# Reading a nanobody interface on 7-cyano-7-deazaguanine reductase

The target is NADPH-dependent 7-cyano-7-deazaguanine reductase, an enzyme of queuosine biosynthesis. The site joins one face of a helix, bearing both charged and hydrophobic side chains, to part of the N-terminal region.

Target sequence: MPNTDVSSLSMLGQQTETAQSPEEAVLEKVPSNHAGTDYVVRFTAPEFTSLCPMTGQPDFAHIVIDYIPGEWLVESKSLKLFLHSFRNHGAFHEDCSIYIAKRIVELLDPRWLRIGAYWYPRGGIPIDVFWQTGKPPEGVWLPEQGVATYRGRG

Starting nanobody: DVQLVESGGGSVQAGGSLRLSCAASGRRINRYIMAWFRQAPGKEREFVVAIRVLFEKTSYADSVKGRFTISVDNAKDTVYLQMNSLKPEDTAVYYCAARPSDRSSPDSKVYWGLGTQVTVSS

In silico complex, binder last:
């Protein structure tokens, strides 16, 4: 049986070293000074890289994340390191995209978040992955992500 | 802070079913690992089931696999434990617990409910 002791859950929250995998990566948050204001923060990772779980070759994506903060903002250096931890991580495009978004939601508990992940094809079907936490709040200007859907040669 | 209130405990004959609820307030549960533990008289508290809410990833103790199911109602910030095919050995106080899913969170405490009694008679 796995360890069922409650303390094992709390001990897993300790930061020890720079992570070499997404599961070990530490994302950090900082307080928002504008928690009562509905505004959109955008992060873009135009050169995101992970590994194909079937071939071990690199997969590339342009990732755009928009969120409306609650109490917390993501600390940008930790986000960079978190995204970098995927370079040796094998995952299907859909799983990787959703994992990234959900890790950020767990950290920040934002009022709203969406991800657009625009994967470059590897000689096959182009894949774009879109996800959001719910319907966006009314009255918030949500800029387009501005990334064209891959259309191949046509 | 998150506050947890369990309900749904009671008495049932062996082979019966019960559904426990754990209502959370103060924080949204989608950033938490939610868990059920139980403590029988004279025994140490033991793990029953956990769910990483946002990922819907579950882990069950071997003694309850196939009989117990955890589920979530995110709109109500409530976690359920459906307990089927109950055995006298399942008699215990059942506790709801919550811990932030992110390991780097400054508020990484484990929060506990007060517990709800489940009694399974032969």
């Amino acid at each position: 049986m796995p360890n069922t002791d409650v303390s094992s859950l709390s001990m897993l929250g300790q930061q020890t070293e720079t992570a070499q995998s997404p599961e070990e990566a530490v994302l950090e948050k900082v307080p928002s000074n504008h928690a009562g204001t509905d505004y959109v923060v955008r992060f873009t990772a135009p050169e995101f890289t992970s590994l194909c779980p079937m071939t071990g070759q690199p997969d590339f994506a342009h990732i755009v994340i928009d969120y409306i903060p609650g109490e917390w903002l993501v600390e940008s250096k930790s986000l960079k390191l978190f995204l970098h931890s995927f370079r040796n991580h094998g995952a299907f495009h859909e799983d990787c995209s959703i994992y990234i978004a959900k890790r950020i939601v767990e950290l920040l508990d934002p009022r709203w978040l969406r991800i657009g992940a625009y994967w470059y094809p590897r000689g096959g079907i182009p894949i774009d992955v879109f996800w959001q936490t719910g319907k966006p709040p009314e009255g918030v200007w949500l800029p387009e992500q501005g990334v064209a859907t891959y259309r191949g040669r046509g | 802070d998150v506050q947890l209130v369990e309900s749904g405990g009671g008495s049932v004959q062996a082979g019966g079913s019960l559904r426990l609820s754990c209502a959370a307030s103060g924080r949204r549960i989608n950033r938490y690992i939610m868990a059920w533990f139980r403590q029988a008289p004279g025994k140490e508290r033991e793990f029953v089931v956990a769910i990483r809410v946002l990922f819907e990833k579950t882990s069950y103790a071997d003694s309850v696999k196939g009989r117990f199911t955890i589920s979530v109602d995110n709109a109500k910030d409530t976690v359920y434990l459906q307990m089927n095919s109950l055995k006298p050995e399942d008699t215990a106080v059942y506790y709801c617990a919550a811990r932030p899913s992110d390991r780097s969170s400054p508020d990484s405490k484990v929060y506990w409910g007060l517990g709800t009694q489940v009694t399974v008679s032969s």

Every structure and outcome here is computed, and none comes from a measurement. Residues are numbered sequentially along each chain, without an antibody numbering scheme.

At the start, the binder's CDR2 lies against the target helix at Y99, K102, R103, V105 and E106. CDR1 meets target D109, while CDR3 reaches E106, L107, E23 and L27. Each step mutates the binder and is compared with the baseline, the best design up to that point.

## The CDR3 and CDR1 contacts

Step 1. Binder S101 rests against target E106 and hydrogen-bonds to it, while binder S104 bonds to the backbone of target L27. What is the impact of S101N with S104D on binding strength?

Prediction: Binding strength decreases. The variant has no reliable pose, so its contacts are unknown. Asparagine may be too large beside E106, or aspartate may be unwelcome near target E28. The baseline stays.

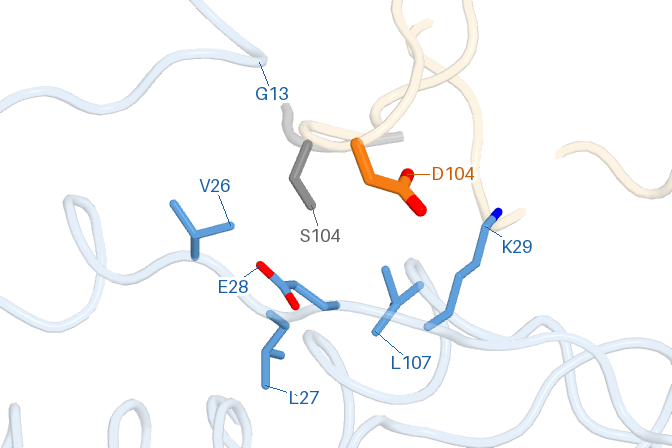
S104D is shown near target V26, L27, E28 and K29, with the old side chain gray, the new one orange and target residues blue. Here and below, any dashes link polar atoms that lie close in one sampled model; the text goes by what most predictions agree on, which may be fewer bonds.

Step 2. Binder N30, in CDR1, only grazes target E106. How does N30W change affinity for the target?

Prediction: It probably raises it. The pose shifts, and W30 lies against target V105 and T133 while hydrogen-bonding to D109. Tryptophan likely suits this spot because its broad ring covers nonpolar surface and its NH can serve an acidic neighbour. N30W joins the baseline.

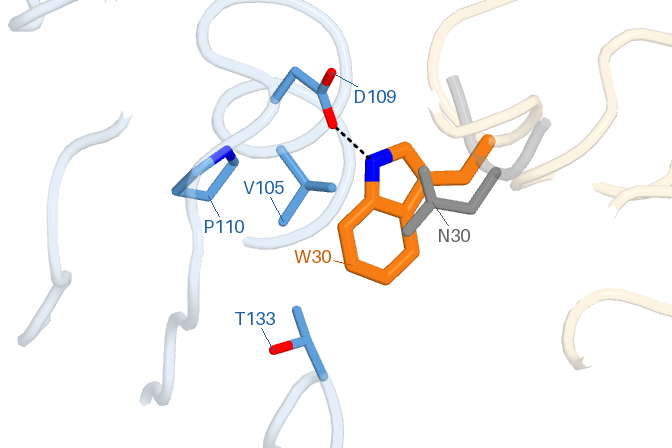
N30W is shown with target V105, D109, P110 and T133.

Step 3. Binder R103, in CDR3, now just brushes target G13. Could R103Q give the binder a tighter hold?

Prediction: No, the hold stays similar. Q103 has no lasting target contact, and binder R31 stops resting against target E106. The arginine seems to contribute little in this pose, and the baseline is unchanged.

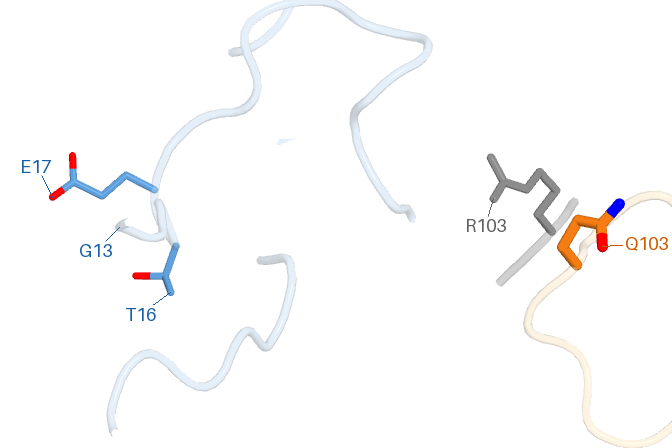
R103Q is shown with target G13, T16 and E17.

## Positions behind the contact surface

Step 4. Binder I51, in CDR2, has no stable contact with the target. Where does the I51K variant stand relative to the baseline in binding?

Prediction: Behind the baseline. K51 makes no stable contact either, so contacts do not explain the result. This position usually faces a nanobody's core, where a charge could unsettle CDR2. I51 stays.

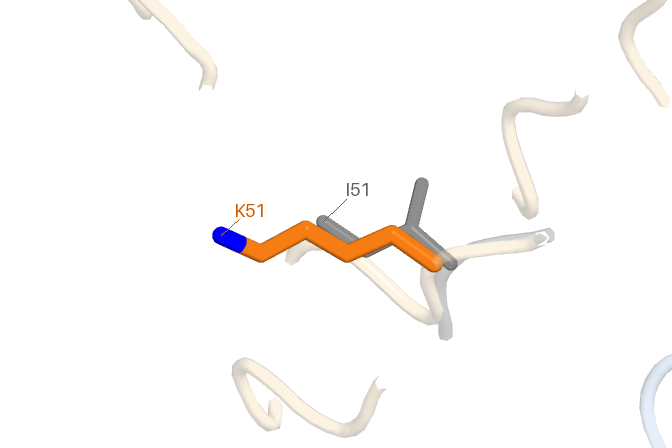
I51K is shown with no target residue close enough to draw.

Step 5. Neither binder K57, in CDR2, nor binder D107, in CDR3, touches the target consistently. What do K57T and D107Y together do to binding strength?

Prediction: Binding strength decreases. Neither new residue finds a steady partner, but the pose moves. Binder R31 gains a salt bridge to target D109, and binder R27 loses one to target E71. The effect appears indirect and cannot be assigned to either mutation. Both are dropped.

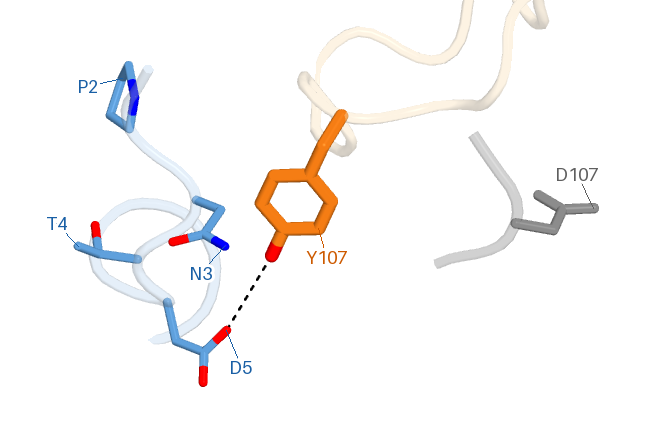
D107Y is shown near target P2, N3, T4 and D5, with the old binder laid onto the new pose.

## CDR2 and its neighbours along the helix

Step 6. Binder L54 nestles against target K102, V105 and E106, with a backbone hydrogen bond to K102. Binder S59 touches target L12. How does L54M with S59P change affinity?

Prediction: It probably lowers it. No dependable pose emerges. Methionine is hydrophobic but more flexible than leucine, and proline could distort the strand leaving CDR2, so either might be responsible. The baseline stays.

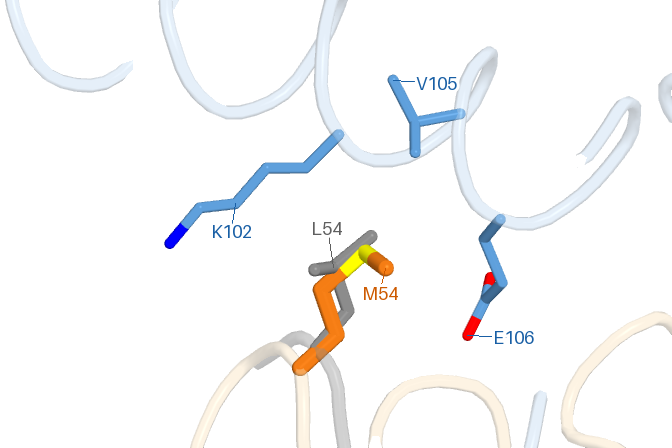
L54M is shown with target K102, V105 and E106.

Step 7. The baseline still has L54 on the target helix and S59 against target L12. Could L54Q with S59N tighten the hold?

Prediction: No, the hold is much looser. Again the complex has no trustworthy pose. Target V105 and the carbon stems of K102 and E106 form a nonpolar patch that plausibly suits an amide poorly, though S59N may contribute too. Neither mutation is kept.

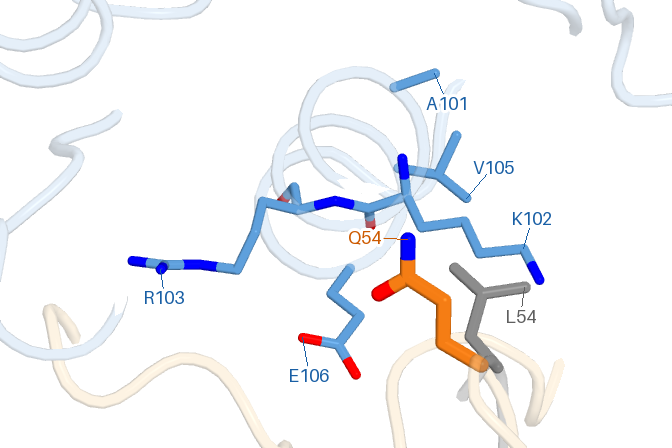
L54Q is shown near target K102, V105 and E106, with the variant laid onto the earlier design's pose.

Step 8. Binder R31 leans on target E106 and D109 but lies near the like charge of target K29. Binder L54 covers the K102, V105 and E106 patch. Where does R31Q with L54I stand relative to the baseline?

Prediction: Ahead of the baseline. In a shifted pose, Q31 hydrogen-bonds to the backbone of target E106 and L107 and still touches D109. I54 covers the same patch without the backbone bond, and binder F55 loses contact with E106. A neutral amide may both relieve repulsion and satisfy exposed carbonyls at the helix end, but the mutations' separate shares are unknown. Both enter the baseline.

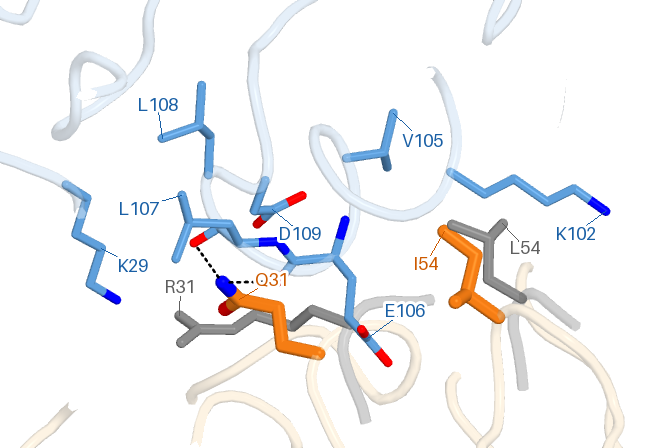
R31Q and L54I are shown with target K29, K102, V105, E106, L107 and D109.

Step 9. Binder F55 lies across target Y99, K102 and R103. What is the impact of F55I on binding strength?

Prediction: Binding strength decreases sharply. The variant finds no convincing pose. Since isoleucine is also hydrophobic, the likely loss is the flat aromatic ring, which can spread over a tyrosine and long basic side chains. F55 stays.

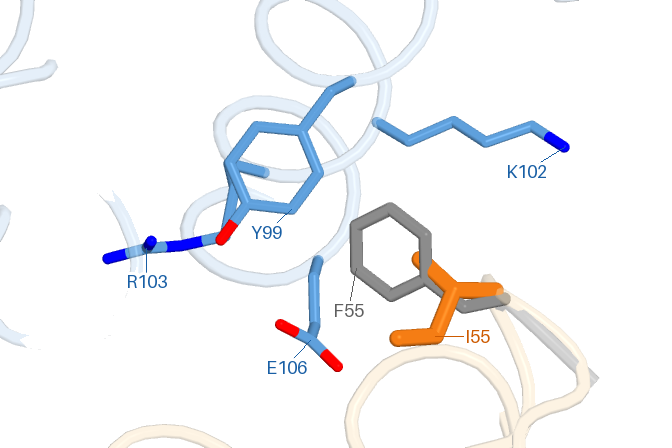
F55I is shown near target Y99, K102, R103 and E106, with the variant laid onto the earlier design's pose.

Step 10. Binder I54 touches target K102, V105 and E106, and binder D102 rests on target L107. How does I54V with D102N change affinity?

Prediction: It probably lowers it. The pose shifts: V54 keeps K102 and E106 but misses V105, N102 only skims L107, and binder Q31 loses its bond to the E106 backbone. Valine may be too short for the patch, although D102N could also be at fault. The baseline stays.

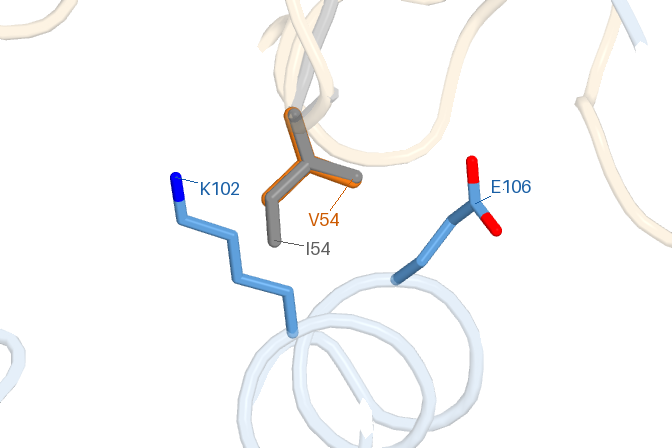
I54V is shown with target K102 and E106, with the old binder laid onto the new pose.

## The helix from V105 to D109

Step 11. Binder P100, in CDR3, has no regular target partner, while binder S101 touches and hydrogen-bonds to target E106. Could P100R with S101A give a tighter hold?

Prediction: Yes, a tighter hold. The pose adjusts, and R100 bonds to the backbone of target L107 despite approaching the like charge of K29. A101 stays against E106 without a hydrogen bond, so that bond seems dispensable here. The gain may come from arginine's reach, alanine's compact fit or a change in loop shape. Both mutations are carried forward.

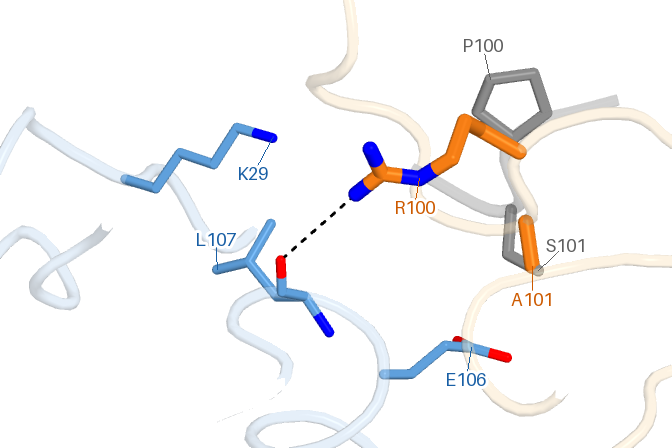
P100R and S101A are shown with target K29, E106 and L107.

Step 12. Binder I54 still sits on target K102, V105 and E106. Where does I54Q alone stand relative to the baseline?

Prediction: Far behind the baseline. No credible pose remains. This time glutamine is the only change, which supports the inference from step 7 that the patch needs a hydrophobic partner despite its charged residues. I54 stays.

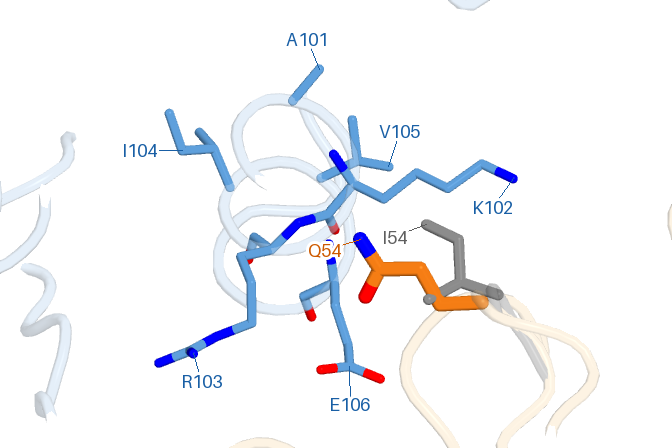
I54Q is shown near target K102, V105 and E106, with the variant laid onto the earlier design's pose.

Step 13. Binder W30 covers target V105 and T133 and bonds to D109. Binder Q31 bonds to the E106 and L107 backbone and touches D109. What do W30R and Q31R together do to binding strength?

Prediction: Binding strength decreases greatly. In a shifted pose, R30 keeps V105, forms a salt bridge with D109 and bonds to the backbone of target P110, but loses T133. R31 keeps the L107 bond and D109 contact, loses the E106 bond and sits near target K29. The salt bridge apparently cannot repay the lost ring and added repulsion. Both mutations are dropped.

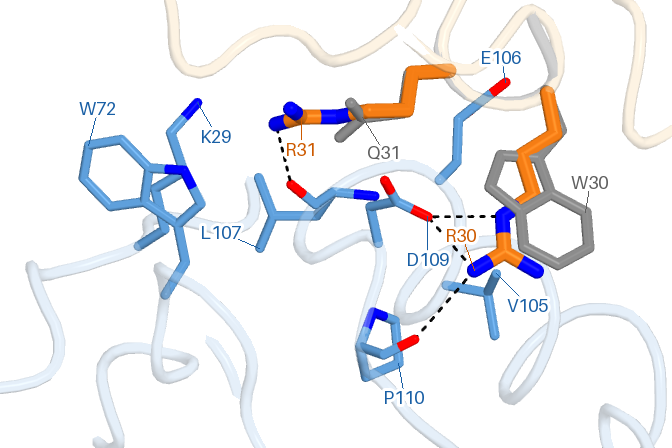
W30R and Q31R are shown near target K29, V105, L107, D109 and P110, with the old binder laid onto the new pose.

Step 14. Binder Q31 retains its bonds to the target's E106 and L107 backbone, and binder I54 its place on K102, V105 and E106. How does Q31I with I54K change affinity?

Prediction: It probably lowers it substantially. The pose is too uncertain to read. Isoleucine's side chain cannot hydrogen-bond, and lysine would bring a positive charge onto the nonpolar patch beside K102. Either could account for the result, and the baseline stays.

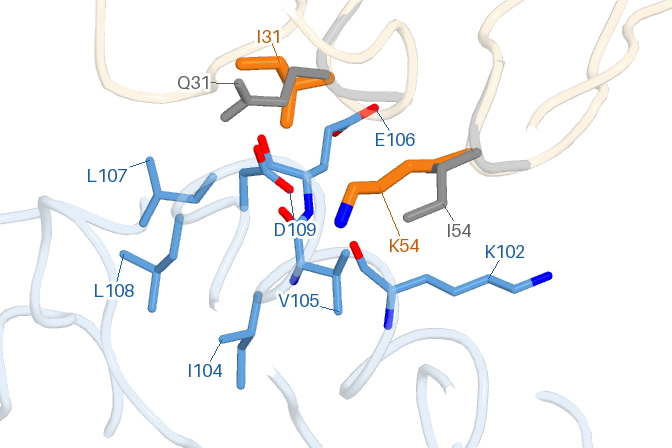
Q31I and I54K are shown near target K102, V105, E106, L107 and D109, with the variant laid onto the earlier design's pose.

## Within the CDR2 loop

Step 15. Binder V53 lies between R52 and I54 but makes no persistent target contact itself. Could V53A give a tighter hold?

Prediction: Yes, a tighter hold. A53 has no persistent contact either, so the contacts offer no explanation. A smaller side chain may let the loop settle more comfortably. V53A joins the baseline.

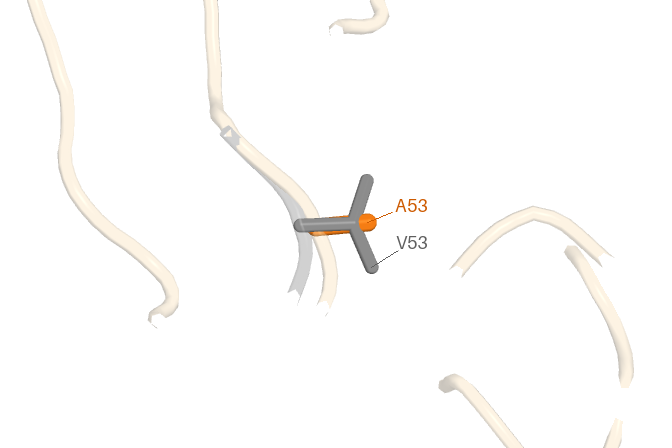
V53A is shown with the old binder laid onto the new pose and no target residue close enough to draw.

## The whole interface

The best design carries N30W, R31Q, V53A, L54I, P100R and S101A. It is predicted to bind far better than the starting nanobody, with moderate confidence in the modelled interface.

Final nanobody: DVQLVESGGGSVQAGGSLRLSCAASGRRIWQYIMAWFRQAPGKEREFVVAIRAIFEKTSYADSVKGRFTISVDNAKDTVYLQMNSLKPEDTAVYYCAARRADRSSPDSKVYWGLGTQVTVSS

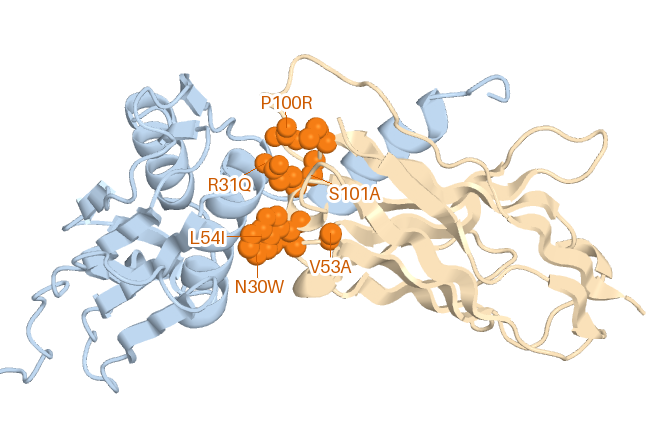
The final complex shows the target in pale blue, the binder in pale orange and side chains that differ from the start as orange spheres.

The predictions favor hydrophobic cover on the target helix. Binder position 54 suits isoleucine or leucine against target K102, V105 and E106, and position 55 suits an aromatic ring over Y99, K102 and R103. At the helix end, they favor tryptophan at 30 for V105, T133 and D109. Glutamine at 31 for the backbone, and arginine at 100 with alanine at 101, are also favored, though each gain comes from a paired change.

Other modelled contacts surround this core, without single mutations to establish their worth. Binder R52 forms salt bridges with target E17, E23 and E106, and binder R27 with target E71. Binder F37, R99 and V110 meet target L9, while binder F47 and A50 meet target L12.

The predictions argue against glutamine at 54, isoleucine at 55, lysine at 51 and arginines at both 30 and 31. They also favor care with residues that make no target contact, as the preference for alanine over valine at 53 shows.